Mutating a nanobody against pyruvate dehydrogenase E1 subunit beta

The target is pyruvate dehydrogenase E1 component subunit beta from Dikarya, possibly a single domain of it.

Target sequence: MFLENELLYGESFPLSEEAASPDFVIPIGKAKIEREGTDVSVISHTRNLLFCLEAAKVVKEKYGVSVEVLNLRSIKPLDLDAIFATIKKTGHAITVEAGFPGFGVGSEICAQVMESEAFDYLDAPMERITGCEVPTPYAKSLEDFAFPDTPTVVRGIEKVLSLGEWA

Starting nanobody, numbered sequentially along the chain: QVQLQESGGGVVGPGGSLRLACAFSGRIDSIYKLAWFRQTPGEERDFVAAIRLSDGITSYGDFVEGRFTITRDNAKNTVNLQMNFLKPEDTADYYCAARLKDGGRLSAGYWGQGTQVTVSS

Folding the sequences together gives this model.
Amino acid sequence: MFLENELLYGESFPLSEEAASPDFVIPIGKAKIEREGTDVSVISHTRNLLFCLEAAKVVKEKYGVSVEVLNLRSIKPLDLDAIFATIKKTGHAITVEAGFPGFGVGSEICAQVMESEAFDYLDAPMERITGCEVPTPYAKSLEDFAFPDTPTVVRGIEKVLSLGEWA
Amino acid sequence: QVQLQESGGGVVGPGGSLRLACAFSGRIDSIYKLAWFRQTPGEERDFVAAIRLSDGITSYGDFVEGRFTITRDNAKNTVNLQMNFLKPEDTADYYCAARLKDGGRLSAGYWGQGTQVTVSS
Repeated sequence: MFLENELLYGESFPLSEEAASPDFVIPIGKAKIEREGTDVSVISHTRNLLFCLEAAKVVKEKYGVSVEVLNLRSIKPLDLDAIFATIKKTGHAITVEAGFPGFGVGSEICAQVMESEAFDYLDAPMERITGCEVPTPYAKSLEDFAFPDTPTVVRGIEKVLSLGEWA
Repeated sequence: QVQLQESGGGVVGPGGSLRLACAFSGRIDSIYKLAWFRQTPGEERDFVAAIRLSDGITSYGDFVEGRFTITRDNAKNTVNLQMNFLKPEDTADYYCAARLKDGGRLSAGYWGQGTQVTVSS
């Protein structure tokens, strides 16, 4: 059994003894598509991926929306090729990260996209989800910073795709 | 704008088949995705199947398990749902829905009136 704070990502990023087979190599610093999708890209890392995968299921059942979930796995360096590829594929993107002031991985991703050819593939502005809907002054510790939850990610997907209810 | 009309519902025995049709009219170039949903009284609506019209990519709800196939017929402006190996739990009102895309932006969708499917033993 894996503890999230020690092994992160839970079952969405398993590594096993069989991964060490002769021809198997996990690229270090490369992002991984945890869920294939075509309508919107959700770009995230760490335990926030659990909420992203749950949100993908919710919007599929509610709207028939196909969400691609891109696990960055590393933010230094960013896998820009993977980020640009998923944006070119779906035309819509959100980033999901913990609400830590000064840790603007989502801001860097948006800046890099704006400065690249991937920008021409966006059908709507990117949405950044940090999870916290209360002002930062209420957070007294890192655990009190609002991590995104599944409903917040769902609302981000709804916004970037201009979803309301169907009708 | 867009109008949707479902047909093909009915009563069938377990293991049977039905073919639902959704006729759509209006600006067909504005339709981004067509989908089928189902609902039993007192329950939330379940996603059944969708097809993206630009490239024909399909998706299915998990409960479908390969039993249903969504297709489109461009000549008739219809989207069909072939339902095979029907089970009593497939009994529901089936709704066609459309999402539109204008100028690169997705918009609110439209719903049909629904067609009843009953699978009885």

All structures and outcomes here are computed, with each mutation's effect inferred from a predicted complex rather than measured.

What happens when the binder takes R99S and S107D, both in CDR3? Predicted binding is greatly reduced. Arg99 hydrogen-bonds to the backbone of target Leu161 and lies against target Leu163 and Trp166, while binder Ser107 has no stable partner. The variant cannot be placed reliably on the target. Serine may be too short to cover that hydrophobic patch, but the new aspartate could also be responsible.

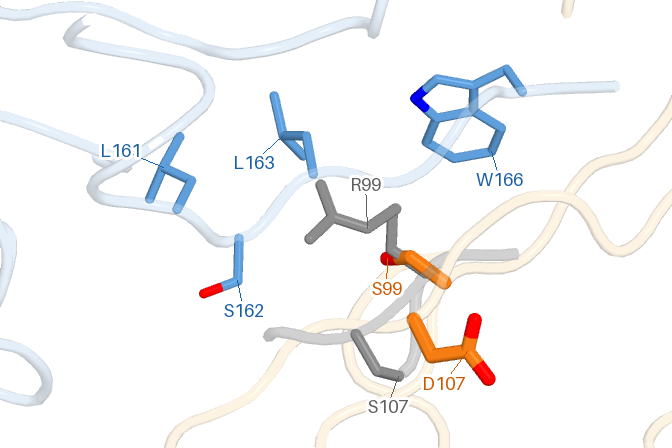
R99S and S107D near target Leu161, Ser162, Leu163 and Trp166, with old side chains gray, new ones orange and target residues blue. Here and below, any dashes link polar atoms that lie close in one sampled model; the text follows the consensus of the predictions, so the two can differ.

How about R99K, together with Y32S in CDR1? The modelled interaction gets much weaker. Binder Tyr32 normally rests against target Asp39 and hydrogen-bonds to it, and with both mutations no dependable binding arrangement emerges. Keeping a positive charge at position 99 is not enough in this pair, though either change could do the damage.

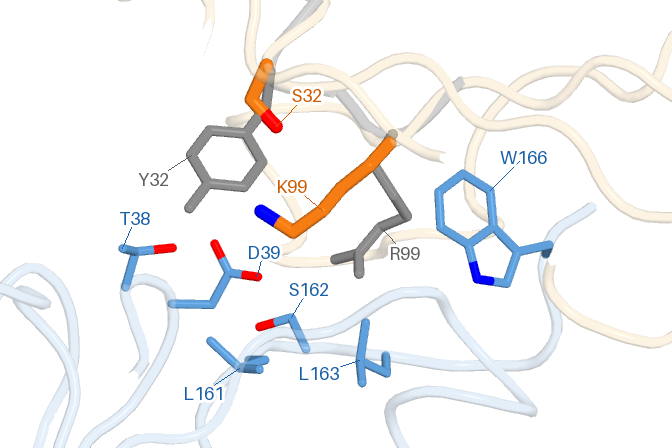
R99K and Y32S laid onto the earlier pose, near target Thr38, Asp39, Leu161, Leu163 and Trp166.

What does R99W do alone? Predicted binding is improved, and this becomes the running best. The binder gives up arginine's hydrogen bond, but tryptophan nestles against target Val65, Leu161, Leu163 and Trp166. These residues are all hydrophobic, so a broad, mostly nonpolar ring probably suits them better than a charged group does.

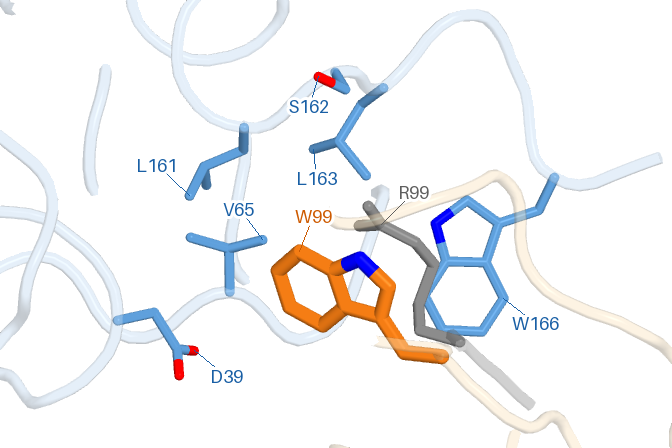
R99W among target Val65, Leu161, Leu163 and Trp166.

With Trp99 in the binder, how do R52S in CDR2 and A97Y in CDR3 fare? They are predicted to be very harmful. Arg52's hydrogen bond to the backbone of target Thr38 disappears, as does Ala97's contact with target Trp166, and neither replacement finds a steady partner. Binder Trp99 also loses target Leu163 and Trp166, which suggests that the bulky tyrosine disturbs the packing nearby.

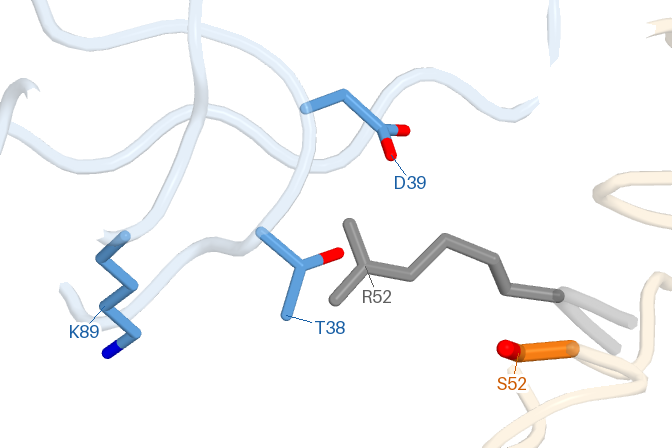
R52S beside target Thr38, Asp39 and Lys89.

What if Y32L and R52V put aliphatic side chains in CDR1 and CDR2? This is predicted to weaken binding severely. Neither leucine nor valine can supply the side-chain hydrogen bonds that binder Tyr32 and Arg52 make to target Asp39 and Thr38. That is a plausible cost, but the variant's placement is too uncertain to show new contacts.

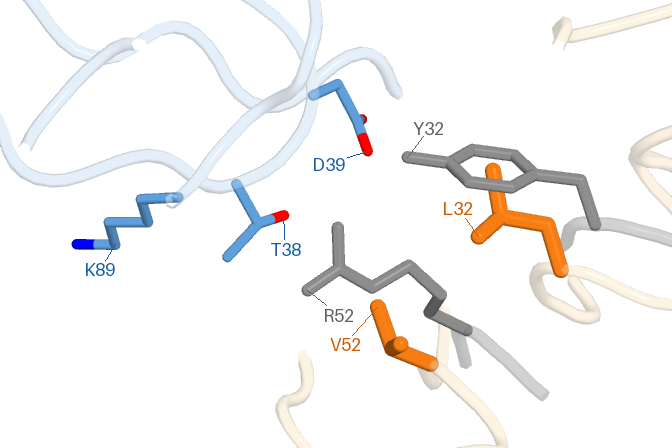
Y32L and R52V near target Thr38, Asp39 and Lys89.

How does CDR3 respond to L106I and G109Q? Predicted binding is reduced. Binder Leu106 touches both His92 and Leu161 of the target, whereas isoleucine keeps only Leu161. Binder Gln109 settles against target Trp166, which glycine only grazes. Leucine's shape may fit better than that of its isomer, although the trial does not separate this from a cost of replacing glycine.

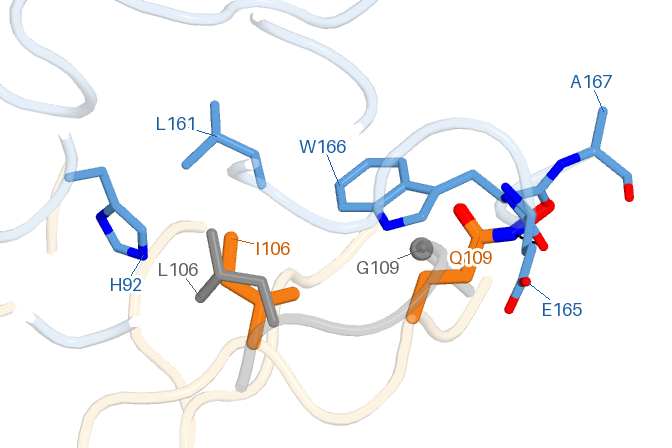
L106I and G109Q with target His92, Leu161, Trp166 and Ala167.

What comes of adding opposite charges through Y32K and S107D? The modelled interaction becomes far weaker. Lysine might be expected to pair with target Asp39, yet it makes no lasting contact where tyrosine had a hydrogen bond. The binder shifts, its Asp107 meets target Tyr63, and its Trp99 leaves target Trp166. A complementary charge nearby does not guarantee a salt bridge.

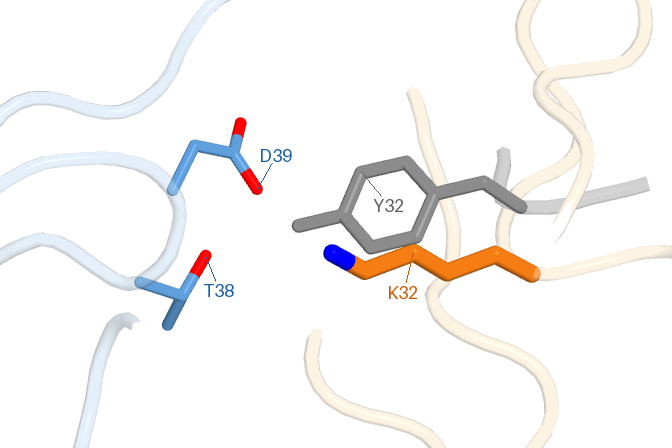
Y32K beside target Thr38 and Asp39.

And if the mutations are R52Q and S107R? Predicted binding is essentially unchanged, so the R99W design remains the running best. Binder Gln52 touches target Thr38 and hydrogen-bonds to it, perhaps standing in for arginine's bond to that residue's backbone. Binder Arg107, like the serine before it, has no regular partner.

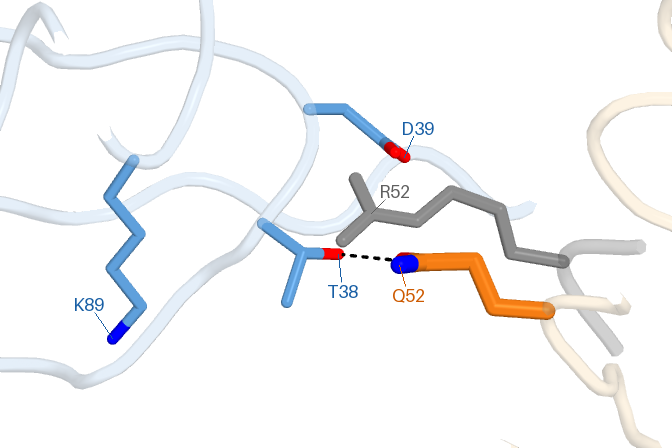
R52Q near target Thr38, Asp39 and Lys89.

What do G104R and Y110K bring to CDR3? The modelled interaction gets much stronger, and both mutations join the running best. Where Gly104 only skims the surface, Arg104 forms a salt bridge with target Asp123, lies against it, and hydrogen-bonds to the backbones of target Asp120 and Leu122. Binder Lys110 just brushes target Trp166 and Ala167, while Tyr110 had no steady contact.

Elsewhere, binder Lys101 gives up its own salt bridge to target Asp123, while binder Arg52, Arg105 and Leu106 gain contacts with target Asp39, Ala124 and Ser162, respectively. The contacts point toward position 104, but the two mutations arrive together and the credit stays shared.

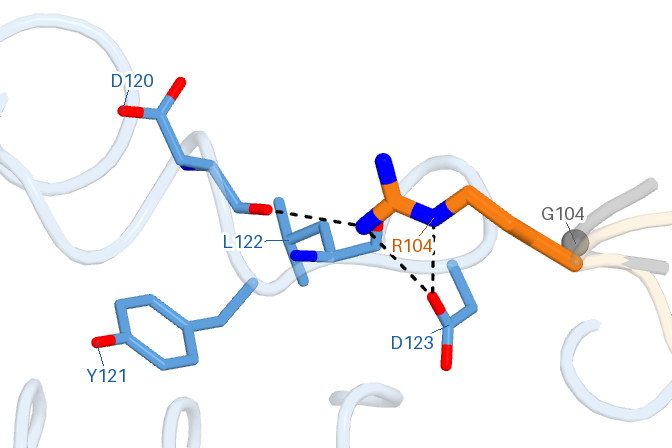
G104R with target Asp120, Tyr121, Leu122 and Asp123.

What is the effect of R52T on this design? It is predicted to be harmless, but offers no gain and is not kept. Threonine loses both the hydrogen bond to target Thr38 and the salt bridge to target Asp39, and forms nothing steady in return. However attractive those contacts look, binder Arg52 appears dispensable here.

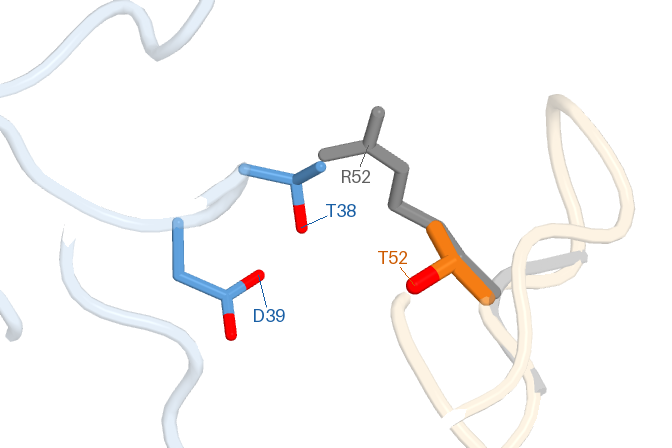
R52T beside target Thr38 and Asp39.

What if G109H is combined with K110Y, restoring the original tyrosine? Predicted binding stays about the same, and the running best stands. Binder Gly109's backbone hydrogen bond to target Ala167 gives way to histidine resting on target Trp166, while binder Tyr110 again finds no partner. Unless the two effects cancel, lysine at 110 probably contributes little.

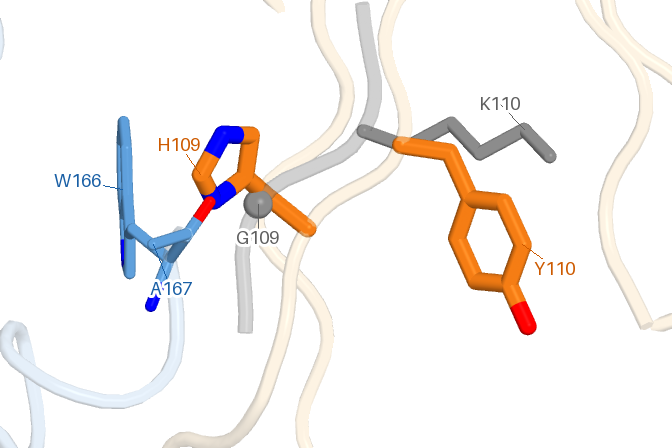
G109H and K110Y near target Trp166 and Ala167.

How do W99I and S107R work out together? They are predicted to strengthen binding, and both are carried forward. Binder Trp99 at this stage touches target Asp39, Val65, Leu163 and Trp166, of which isoleucine keeps only Leu163. Binder Ser107 grazes target Ser162, and arginine only brushes that residue and its neighbours. The contacts do not explain the gain, though position 99 does remain hydrophobic.

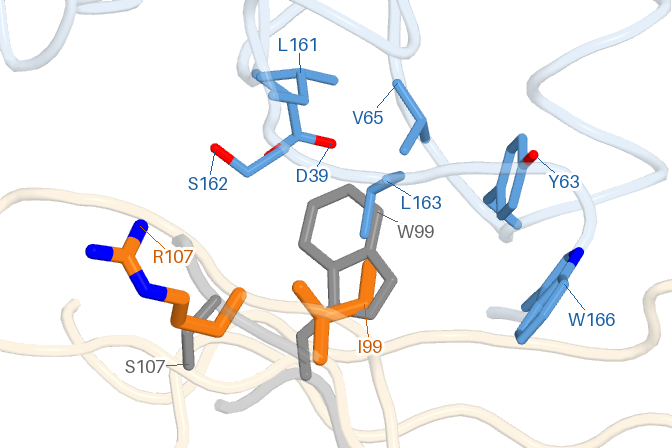
W99I and S107R among target Asp39, Val65, Leu161, Ser162, Leu163 and Trp166.

What about L100I, next door in CDR3? Predicted binding is unchanged to any clear degree, and the mutation is left behind. Neither side chain holds a contact with the target. Small rearrangements follow, such as binder Ile99 trading target Leu163 for Trp166, and they apparently balance out.

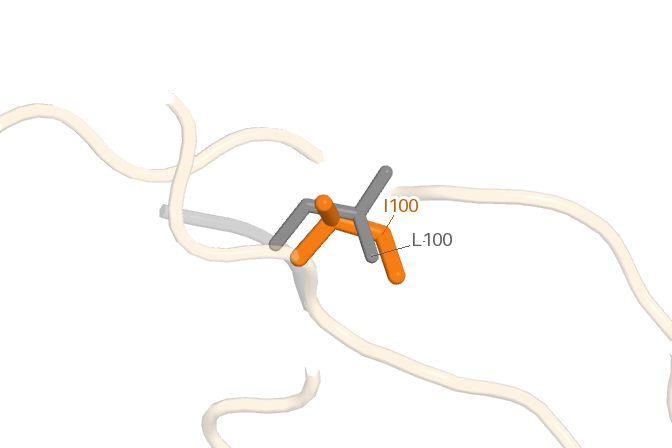
L100I, with no target residue close enough to be drawn.

What happens with R104N alone? The modelled interaction is about as strong as before, and the running best keeps Arg104. Asparagine still lies against target Asp123 but lacks the salt bridge and the hydrogen bonds to target Asp120 and Leu122. If this position drove the earlier gain, the reason may be simple contact with Asp123, or the replacement of a flexible glycine, more than charge.

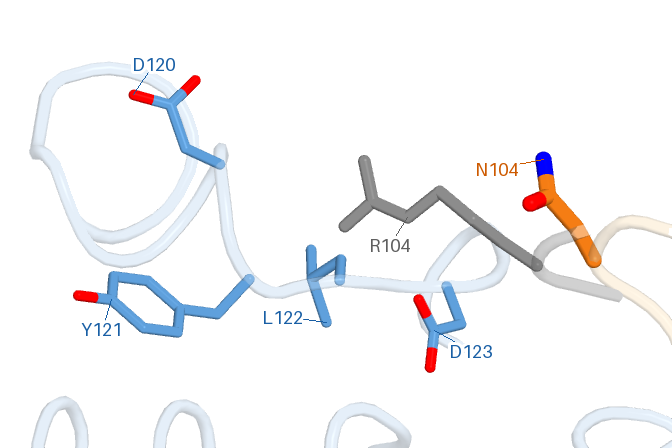
R104N with target Asp120, Tyr121, Leu122 and Asp123.

Where do K33V in CDR1 and A108I in CDR3 lead? Predicted binding is sharply reduced. Binder Lys33 forms a salt bridge with target Asp39 and a hydrogen bond to the backbone of target Gly64, while binder Ala108 makes only glancing contact. The variant docks differently, with Val33 on target Phe145 and Ile108 on target Tyr138. Losing the lysine may remove an anchor, or the larger isoleucine may not fit the original site.

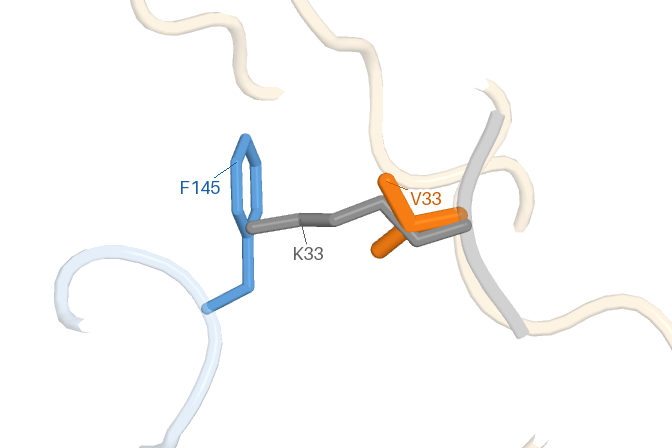
K33V near target Phe145, with the old binder laid onto the new pose.

How does the binder take A50T in CDR2 along with L106D? The pair is predicted to weaken binding greatly. Thr50 presses on target Gly64, which alanine hardly reaches. Asp106 retains the backbone hydrogen bond to target Ser162 but loses leucine's contacts with target His92 and Leu161. The binder shifts, and its framework Phe47 no longer lies against target Lys60 and Glu61. A carboxylate at a site that held leucine is a likely cause, though it is not tested alone.

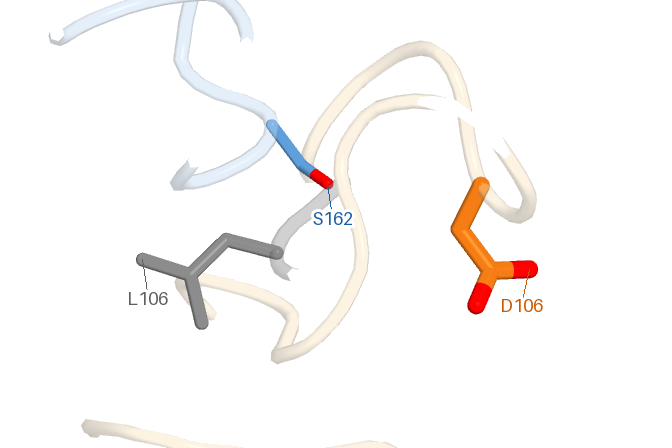
L106D near target Ser162, with the old binder laid onto the new pose.

What follows from Y32R with R52I? The modelled interaction gets far weaker. Binder Arg32 replaces tyrosine's contacts with a salt bridge to target Asp39 and a hydrogen bond to the backbone of target Thr38. Binder Ile52 still touches Thr38 but loses arginine's polar bonds. These contacts hardly explain so large a drop. Since R52T is tolerated, suspicion falls on the loss of Tyr32, although isoleucine may behave differently from threonine.

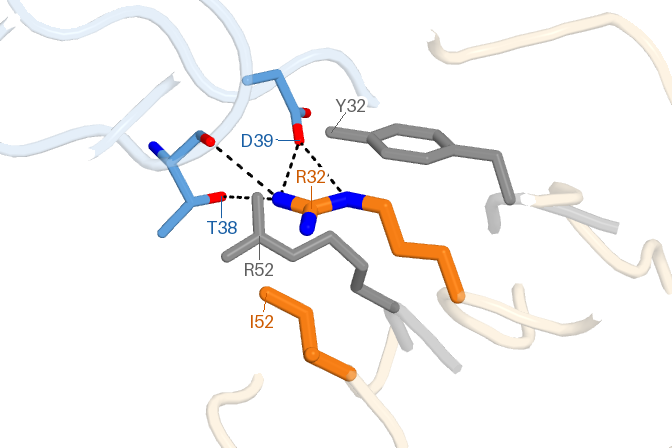
Y32R and R52I beside target Thr38 and Asp39.

The best design overall carries R99I, G104R, S107R and Y110K relative to the start. Its predicted binding is greatly improved, and its interface is modelled with confidence.

Final sequence: QVQLQESGGGVVGPGGSLRLACAFSGRIDSIYKLAWFRQTPGEERDFVAAIRLSDGITSYGDFVEGRFTITRDNAKNTVNLQMNFLKPEDTADYYCAAILKDGRRLRAGKWGQGTQVTVSS

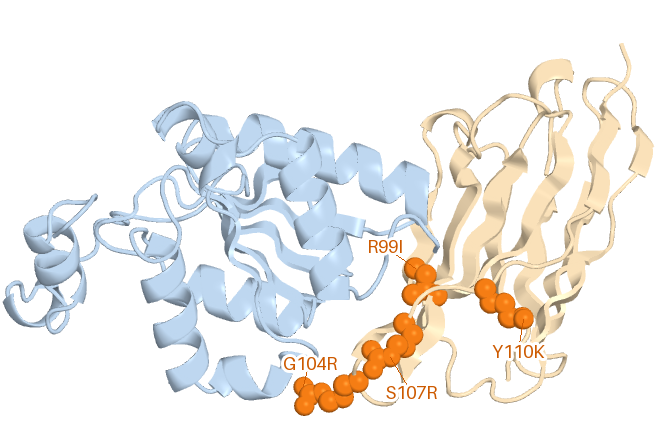
The whole final complex, with the target pale blue, the binder pale orange and the side chains that differ from the start as orange spheres.

So what does this target want from a binder? In CDR3, the predictions favor a hydrophobic residue at 99, tryptophan or isoleucine, against the patch around target Leu163, and leucine at 106 against target His92 and Leu161. They also favor designs whose residue 104 reaches target Asp123, with arginine and asparagine serving about equally. Binder positions 52, 100 and 110 appear to allow some variation.

In CDR1, the predictions favor keeping Tyr32 and Lys33 on target Asp39, though neither is ever changed alone. The binder's framework Phe37, Phe47 and Asp62 meet the target helix around Lys60 to Tyr63, and its Arg105 contacts target Ala124 and Ser162, but no trial tests these residues.

The predictions disfavor designs that replace the binder's Tyr32 or Lys33, put aspartate at 106 or 107, or put a bulky tyrosine at 97. Each of these warnings comes from paired mutations, so all are less certain than the preference for tryptophan over arginine at 99, which a single mutation isolates.